Q: What is the target, and where does the binder sit?

A: It is a DUF2325 domain-containing protein from Lachnospiraceae, possibly just one domain of it. The binder, a nanobody, sits against a helical surface and the C-terminal tail.

Q: The target sequence is: MSIVIIGGNERMVTRYENLCESYGCKAKVFVKENSSIKKKMGCPDLLLLFTNTVSHKMVMNASQEAKRNNIPIRRIHRASTAALQSVLEDIKGEEK

The starting nanobody is: EVQLVESGGGLVQAGGSLRLSCVASGITLSEHRIAWYRQPPGNERDWVATIYRTRTYYADSVKGRFTVSRDNAKNTLYLQMNSLEPEDTATYYCWDVENDIWGQGTLVTVSS

In silico complex, binder last:
């Protein structure tokens, strides 16, 4: 499962990536606005937005690209590992 | 110094069982997110399972066959592998996610 993360804290990128990988997910993290995000984002299985750390323009652009490609979006207010963990647990679920 | 040491690997016939151990030093396993990964010969590492506090998560390919457990008194993580298939042949690693520390791995070979 591939995940694109938009926003967050630059010093936390490795922690975001490792947390995703600890649930078998591969992550690409884009903390700051970058003209290449549209090309580098690809078509992940999920787009995660840390809304408190990104510009309105960045959110709009990423959201529009995700809608064009039918990519699910999850919006998270705080850029914390606890918030990311909660989303990953929802997606993977404890063995059911 | 943080170290993870895997053991319990070996040769087993298909349908058999093995229990792997991951002994930790320098950390308290119950406080860390620990994952099992495996690397089949000539392939990339694949996620197997993760334990964090009281919660466990499994890859679809191993659900119902593999079980993770932890013995906090021995600071040891276990991977019980049942109904083994040749496709389970790999080097198995434990990974301390918070410290980004990997063990050296233990080889499991499943023959048909």

How should I read the results?

A: Structures and binding effects alike are model predictions, so experiments might show something different. Numbering is sequential along each chain, not an antibody scheme. Substituted residues are always the binder's, and their contact partners the target's.

Q: What does Arg55His+Val97Trp+Asn99Leu do?

A: Arg55 in CDR2 rests on target Glu94. In CDR3, Val97 meets Asn18 and Ser22, while Asn99 has no steady partner. The variant is predicted to bind much more weakly. It has no reliable placement, and no single substitution can be blamed.

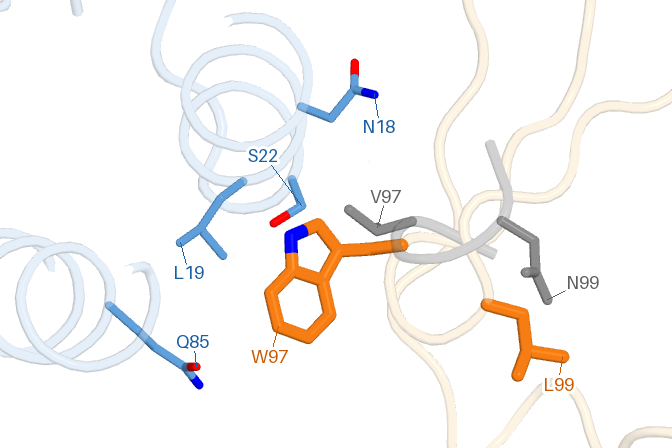
Val97Trp+Asn99Leu near target Asn18 and Ser22, with old side chains gray, new ones orange and target residues blue. Each close-up shows one of several predicted models, with close polar atoms joined by dashes; a bond that most other predictions lack is treated as absent in the text.

Q: And Tyr52Phe+Tyr57Arg, both in CDR2?

A: Tyr52 touches target Gln85, and Tyr57 lies across Tyr23, Glu89, Gly93 and Glu94. This step is computed to be strongly unfavorable, leaving the pose uncertain. Losing the broad ring contact at 57 may contribute.

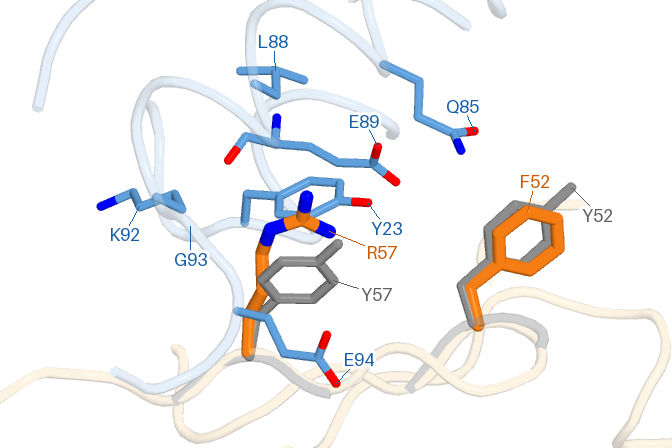
Tyr52Phe+Tyr57Arg overlaid on the earlier pose, near target Tyr23, Gln85 and Glu94.

Q: What about Thr56Glu+Tyr58Arg+Asp100Glu?

A: Thr56 grazes target Glu94 and Glu95, Tyr58 leans on Glu95, and CDR3's Asp100 brushes Asn18. Binding is predicted to be worse. New contacts are unresolved, though Glu56 might be repelled by the tail's glutamates.

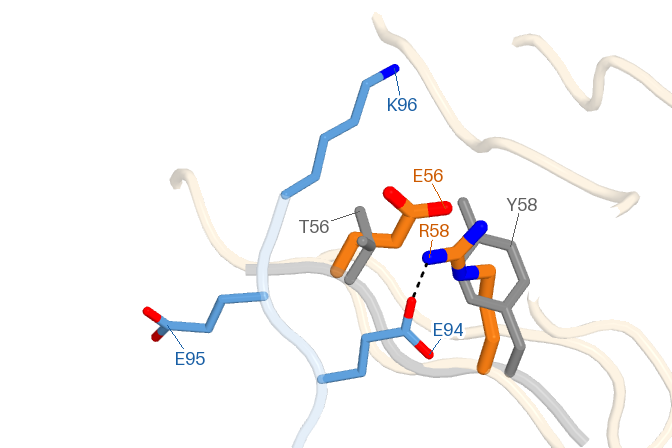
Thr56Glu+Tyr58Arg beside target Glu94, Glu95 and Lys96.

Q: Val97Gly alone?

A: Valine sits against target Asn18 and Ser22. With glycine, the nanobody is predicted to bind far more weakly. No clear pose emerges; removing the side chain probably costs packing and loosens CDR3.

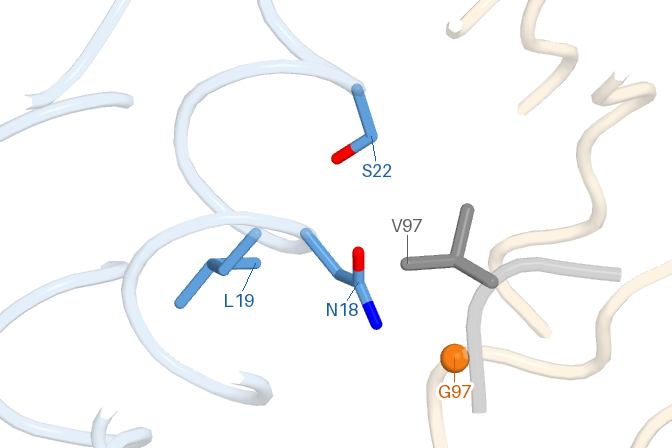
Val97Gly beside target Asn18, Leu19 and Ser22.

Q: How does Thr28Ile+Tyr52Ser+Trp95His fare?

A: Thr28 in CDR1 has no steady partner, Tyr52 touches target Gln85, and CDR3's Trp95 covers Asn18, Glu21 and Ser22. The combination is predicted to bind more tightly and becomes the running best. His95 touches only Asn18, while Ile28 and Ser52 make no lasting contact. The pose shifts: binder Thr50 settles against Ser22, Arg33 loses its hydrogen bond to Gln85, and Tyr37 loses one to the Glu21 backbone. Smaller side chains may allow better seating, but their shares cannot be separated.

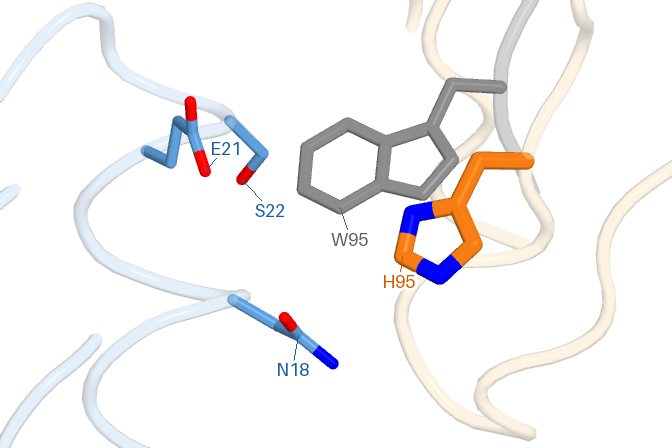
Trp95His beside target Asn18, Glu21 and Ser22.

Q: From there, Arg33Leu+Tyr57Glu+Val97Leu?

A: CDR1's Arg33 touches target Ser22, hydrogen-bonds to Tyr23 and forms a salt bridge with Glu89. Tyr57 meets Tyr23 and Lys92 and hydrogen-bonds to Glu89; Val97 still touches Asn18 and Ser22. The set is computed to be highly unfavorable, with no dependable pose. Removing a positive charge and adding a negative one near Glu89 plausibly hurts.

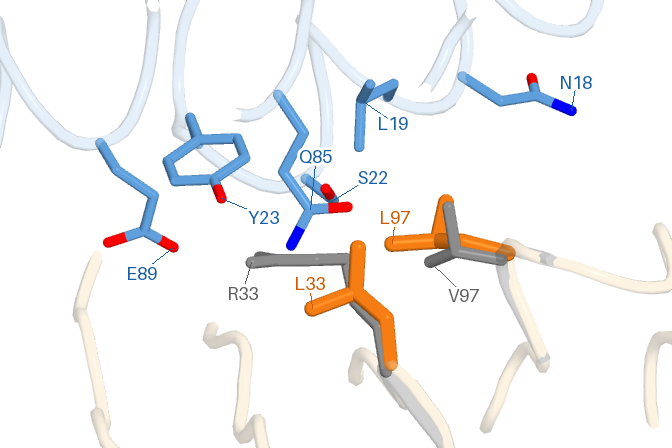
Arg33Leu+Val97Leu overlaid on the earlier pose, near target Ser22, Tyr23 and Glu89.

Q: Val97Lys+Asp100His?

A: Val97 contacts target Asn18 and Ser22, and Asp100 hydrogen-bonds to Asn18. Predicted binding is much worse. The geometry is unsettled, but lysine's charge may be costly to bury against the helix.

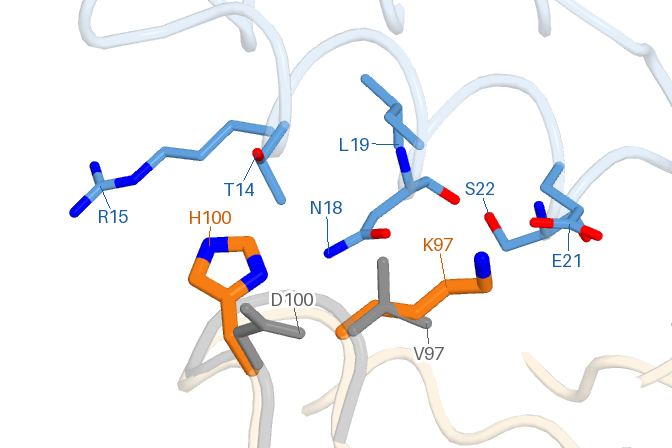
Val97Lys+Asp100His overlaid on the earlier pose, near target Arg15, Asn18 and Ser22.

Q: What happens with Tyr57Leu+Asp100Thr?

A: Tyr57 hydrogen-bonds to target Glu89 and touches Tyr23 and Lys92; Asp100 bonds to Asn18. This variant is predicted to bind much more weakly and cannot be placed reliably. Leucine lacks both ring and hydroxyl, which may matter.

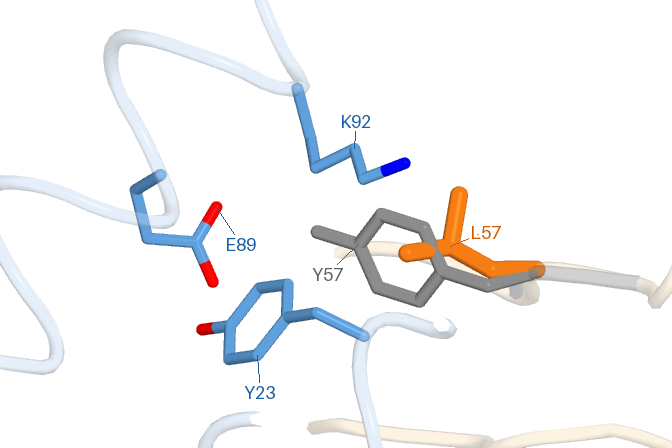
Tyr57Leu overlaid on the earlier pose, near target Tyr23, Glu89 and Lys92.

Q: And His95Arg+Val97Asn?

A: Both old residues touch target Asn18, and Val97 also reaches Ser22. The pair is computed to be very unfavorable. Without a trustworthy pose, crowding by arginine and lost nonpolar packing are only guesses.

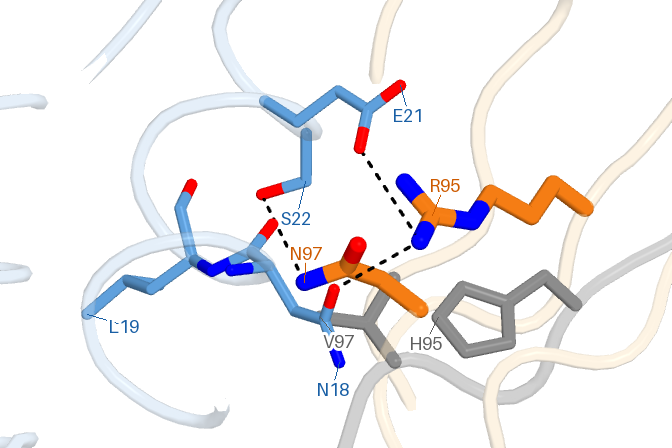
His95Arg+Val97Asn beside target Asn18, Glu21 and Ser22.

Q: Arg33Tyr+Tyr57Lys+Val97Leu?

A: Arg33 and Tyr57 both engage target Tyr23 and Glu89, while Val97 meets Asn18 and Ser22. The design is predicted to bind far worse. Its contacts are uncertain, but losing arginine's salt bridge could contribute.

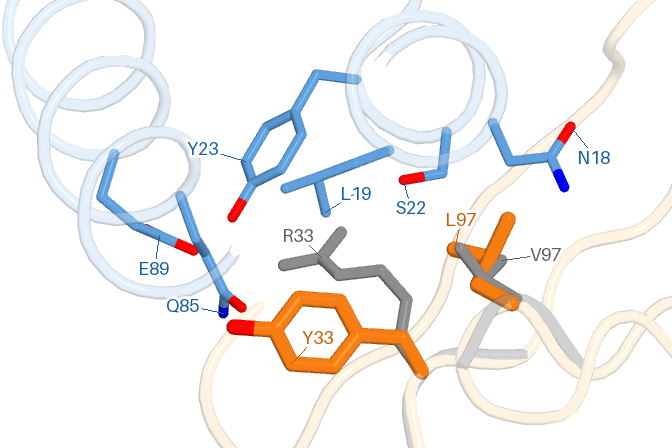
Arg33Tyr+Val97Leu overlaid on the earlier pose, near target Asn18, Tyr23 and Glu89.

Q: What does Arg55His do by itself?

A: Arg55 currently forms a salt bridge with target Glu89. The substitution is computed to be favorable and joins the running best. His55 lies against Glu94, where its compact polar ring may fit better. Binder Arg33 and Ser52 also engage Glu94 in this design.

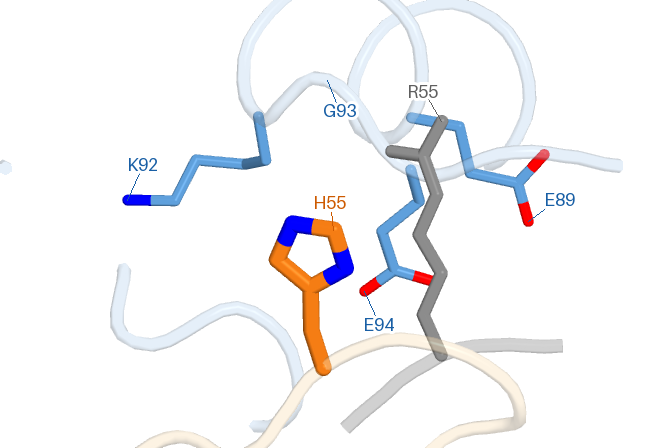
Arg55His beside target Glu89 and Glu94.

Q: Next, Arg33Lys+Ser52Tyr+Glu98Gln?

A: Arg33 hydrogen-bonds to target Tyr23 and the Ser22 backbone and pairs with Glu94. Ser52 bonds to Glu94, and CDR3's Glu98 to Gln85 and, through its own backbone, Arg15. Much weaker binding is predicted, without a settled pose. Lysine may not reproduce arginine's network, and tyrosine may crowd Glu94.

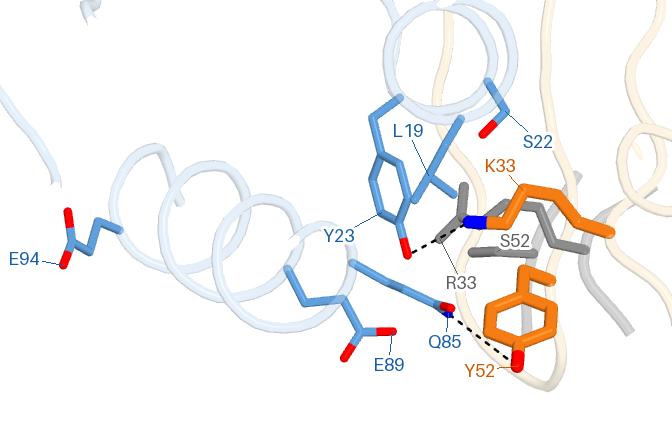
Arg33Lys+Ser52Tyr beside target Ser22, Tyr23 and Glu94.

Q: Val97Trp alone?

A: Val97 now rests on target Leu19 and Ser22. The substitution is computed to be strongly unfavorable. No convincing placement emerges; perhaps the large indole lacks room in this setting.

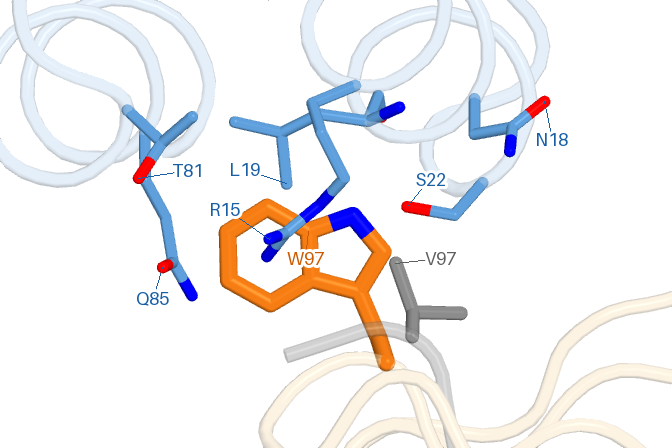
Val97Trp overlaid on the earlier pose, near target Leu19 and Ser22.

Q: And Arg33Ile?

A: Arg33 links target Ser22, Tyr23 and Glu94. With isoleucine, the nanobody is predicted to bind far more weakly. The pose is unclear, likely because this nonpolar side chain supplies neither the hydrogen bonds nor the salt bridge.

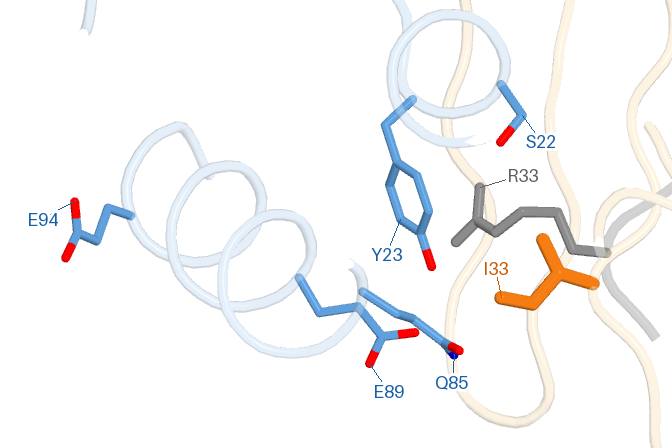
Arg33Ile beside target Ser22, Tyr23 and Glu94.

Q: What about Thr50Ser+Val97Trp?

A: CDR2's Thr50 touches target Ser22 and hydrogen-bonds to its backbone; Val97 meets Leu19 and Ser22. This variant is predicted to bind better and becomes the running best. Ser50 still touches Ser22 but bonds to the Glu21 backbone. Trp97 spreads over Arg15, Asn18, Leu19 and Thr81 and hydrogen-bonds with Arg15. Binder Arg33 gains a hydrogen bond to Ser22, and framework Tyr37 and Trp47 gain contacts with Glu21, while Glu98 loses its bond to Gln85. Only Ser50 distinguishes this from Val97Trp alone, so dropping threonine's methyl may let the nanobody settle with room for the indole.

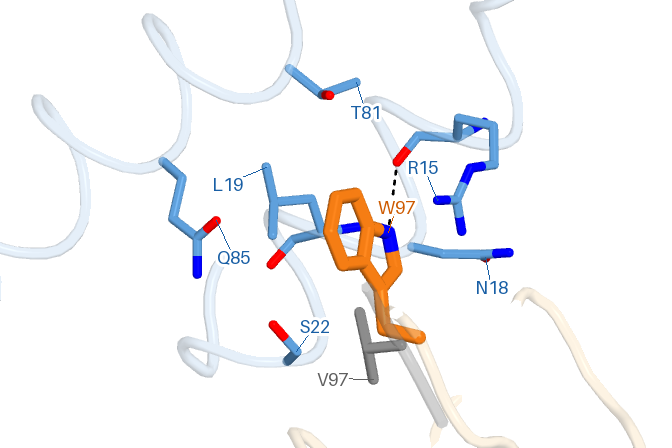
Val97Trp beside target Arg15, Asn18, Leu19 and Thr81.

Q: How does His55Ile fare?

A: His55 lies against target Glu94. Replacing it is computed to be highly unfavorable, and the placement becomes unreliable. A branched, nonpolar side chain probably suits that charged neighbor poorly.

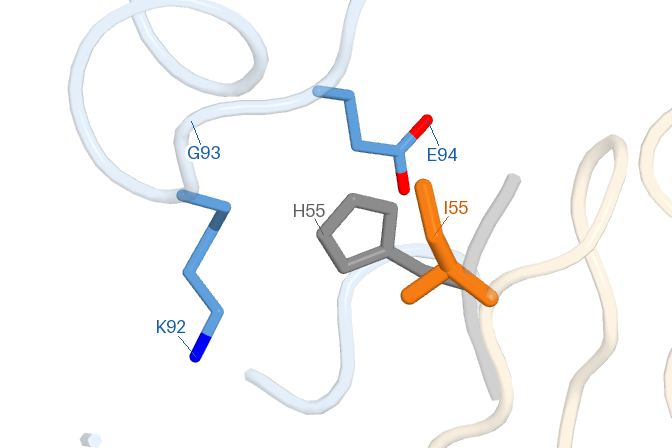
His55Ile overlaid on the earlier pose, near target Lys92, Gly93 and Glu94.

Q: And Thr54Ile?

A: Thr54 in CDR2 only skims target Glu94. The variant is predicted to bind more weakly. Ile54 finds no steady partner, and although binder Arg53 now reaches Lys96, Arg33 loses its hydrogen bonds to Ser22. That indirect loss may explain the result.

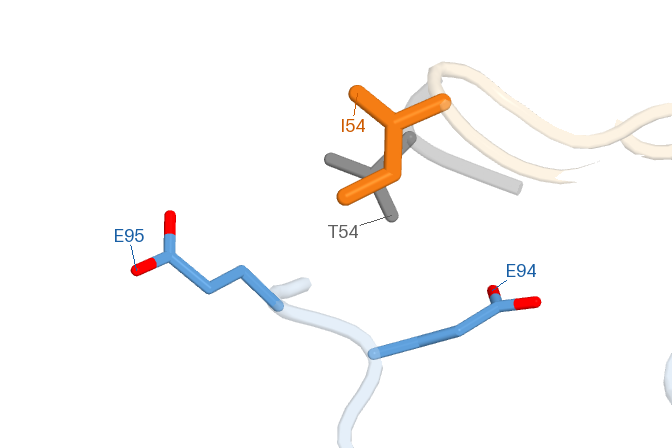
Thr54Ile beside target Glu94 and Glu95.

Q: Which design is best overall?

A: The one carrying Thr28Ile+Thr50Ser+Tyr52Ser+Arg55His+Trp95His+Val97Trp, which is predicted to bind much more tightly than the start. Its sequence is: EVQLVESGGGLVQAGGSLRLSCVASGIILSEHRIAWYRQPPGNERDWVASISRTHTYYADSVKGRFTVSRDNAKNTLYLQMNSLEPEDTATYYCHDWENDIWGQGTLVTVSS

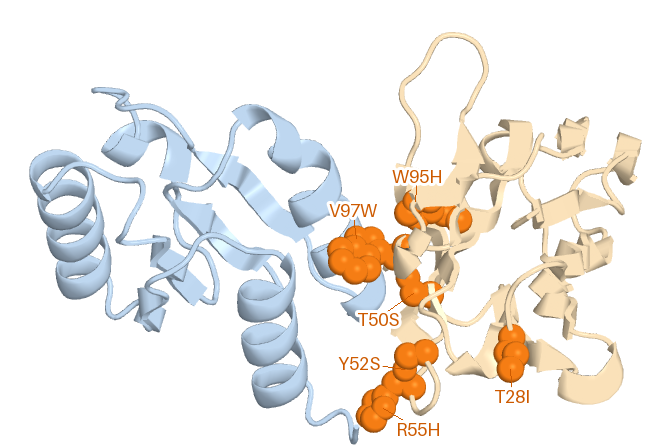
The final complex, with the target pale blue, the binder pale orange and side chains differing from the start as orange spheres.

Q: What does this target want from a binder?

A: Around target Glu94, the predictions favor a polar cluster on the binder: Arg33 for a salt bridge and hydrogen bonds to Ser22, small Ser52 for a hydrogen bond, compact His55, and Tyr57, which bonds to Glu94 while spanning Tyr23 and Lys92. Along the helix, they favor binder Tyr37, Trp47 and Ser50 at target Glu21, His95 at Asn18, and acidic Asp100 paired with Arg15. Trp97 covers the patch around Leu19, but is favored only alongside Ser50. Several of these preferences rest on contacts or grouped substitutions alone.

The predictions argue against isoleucine at binder positions 33, 54 or 55 and glycine at 97. They also disfavor every combination that replaces Arg33 or Tyr57.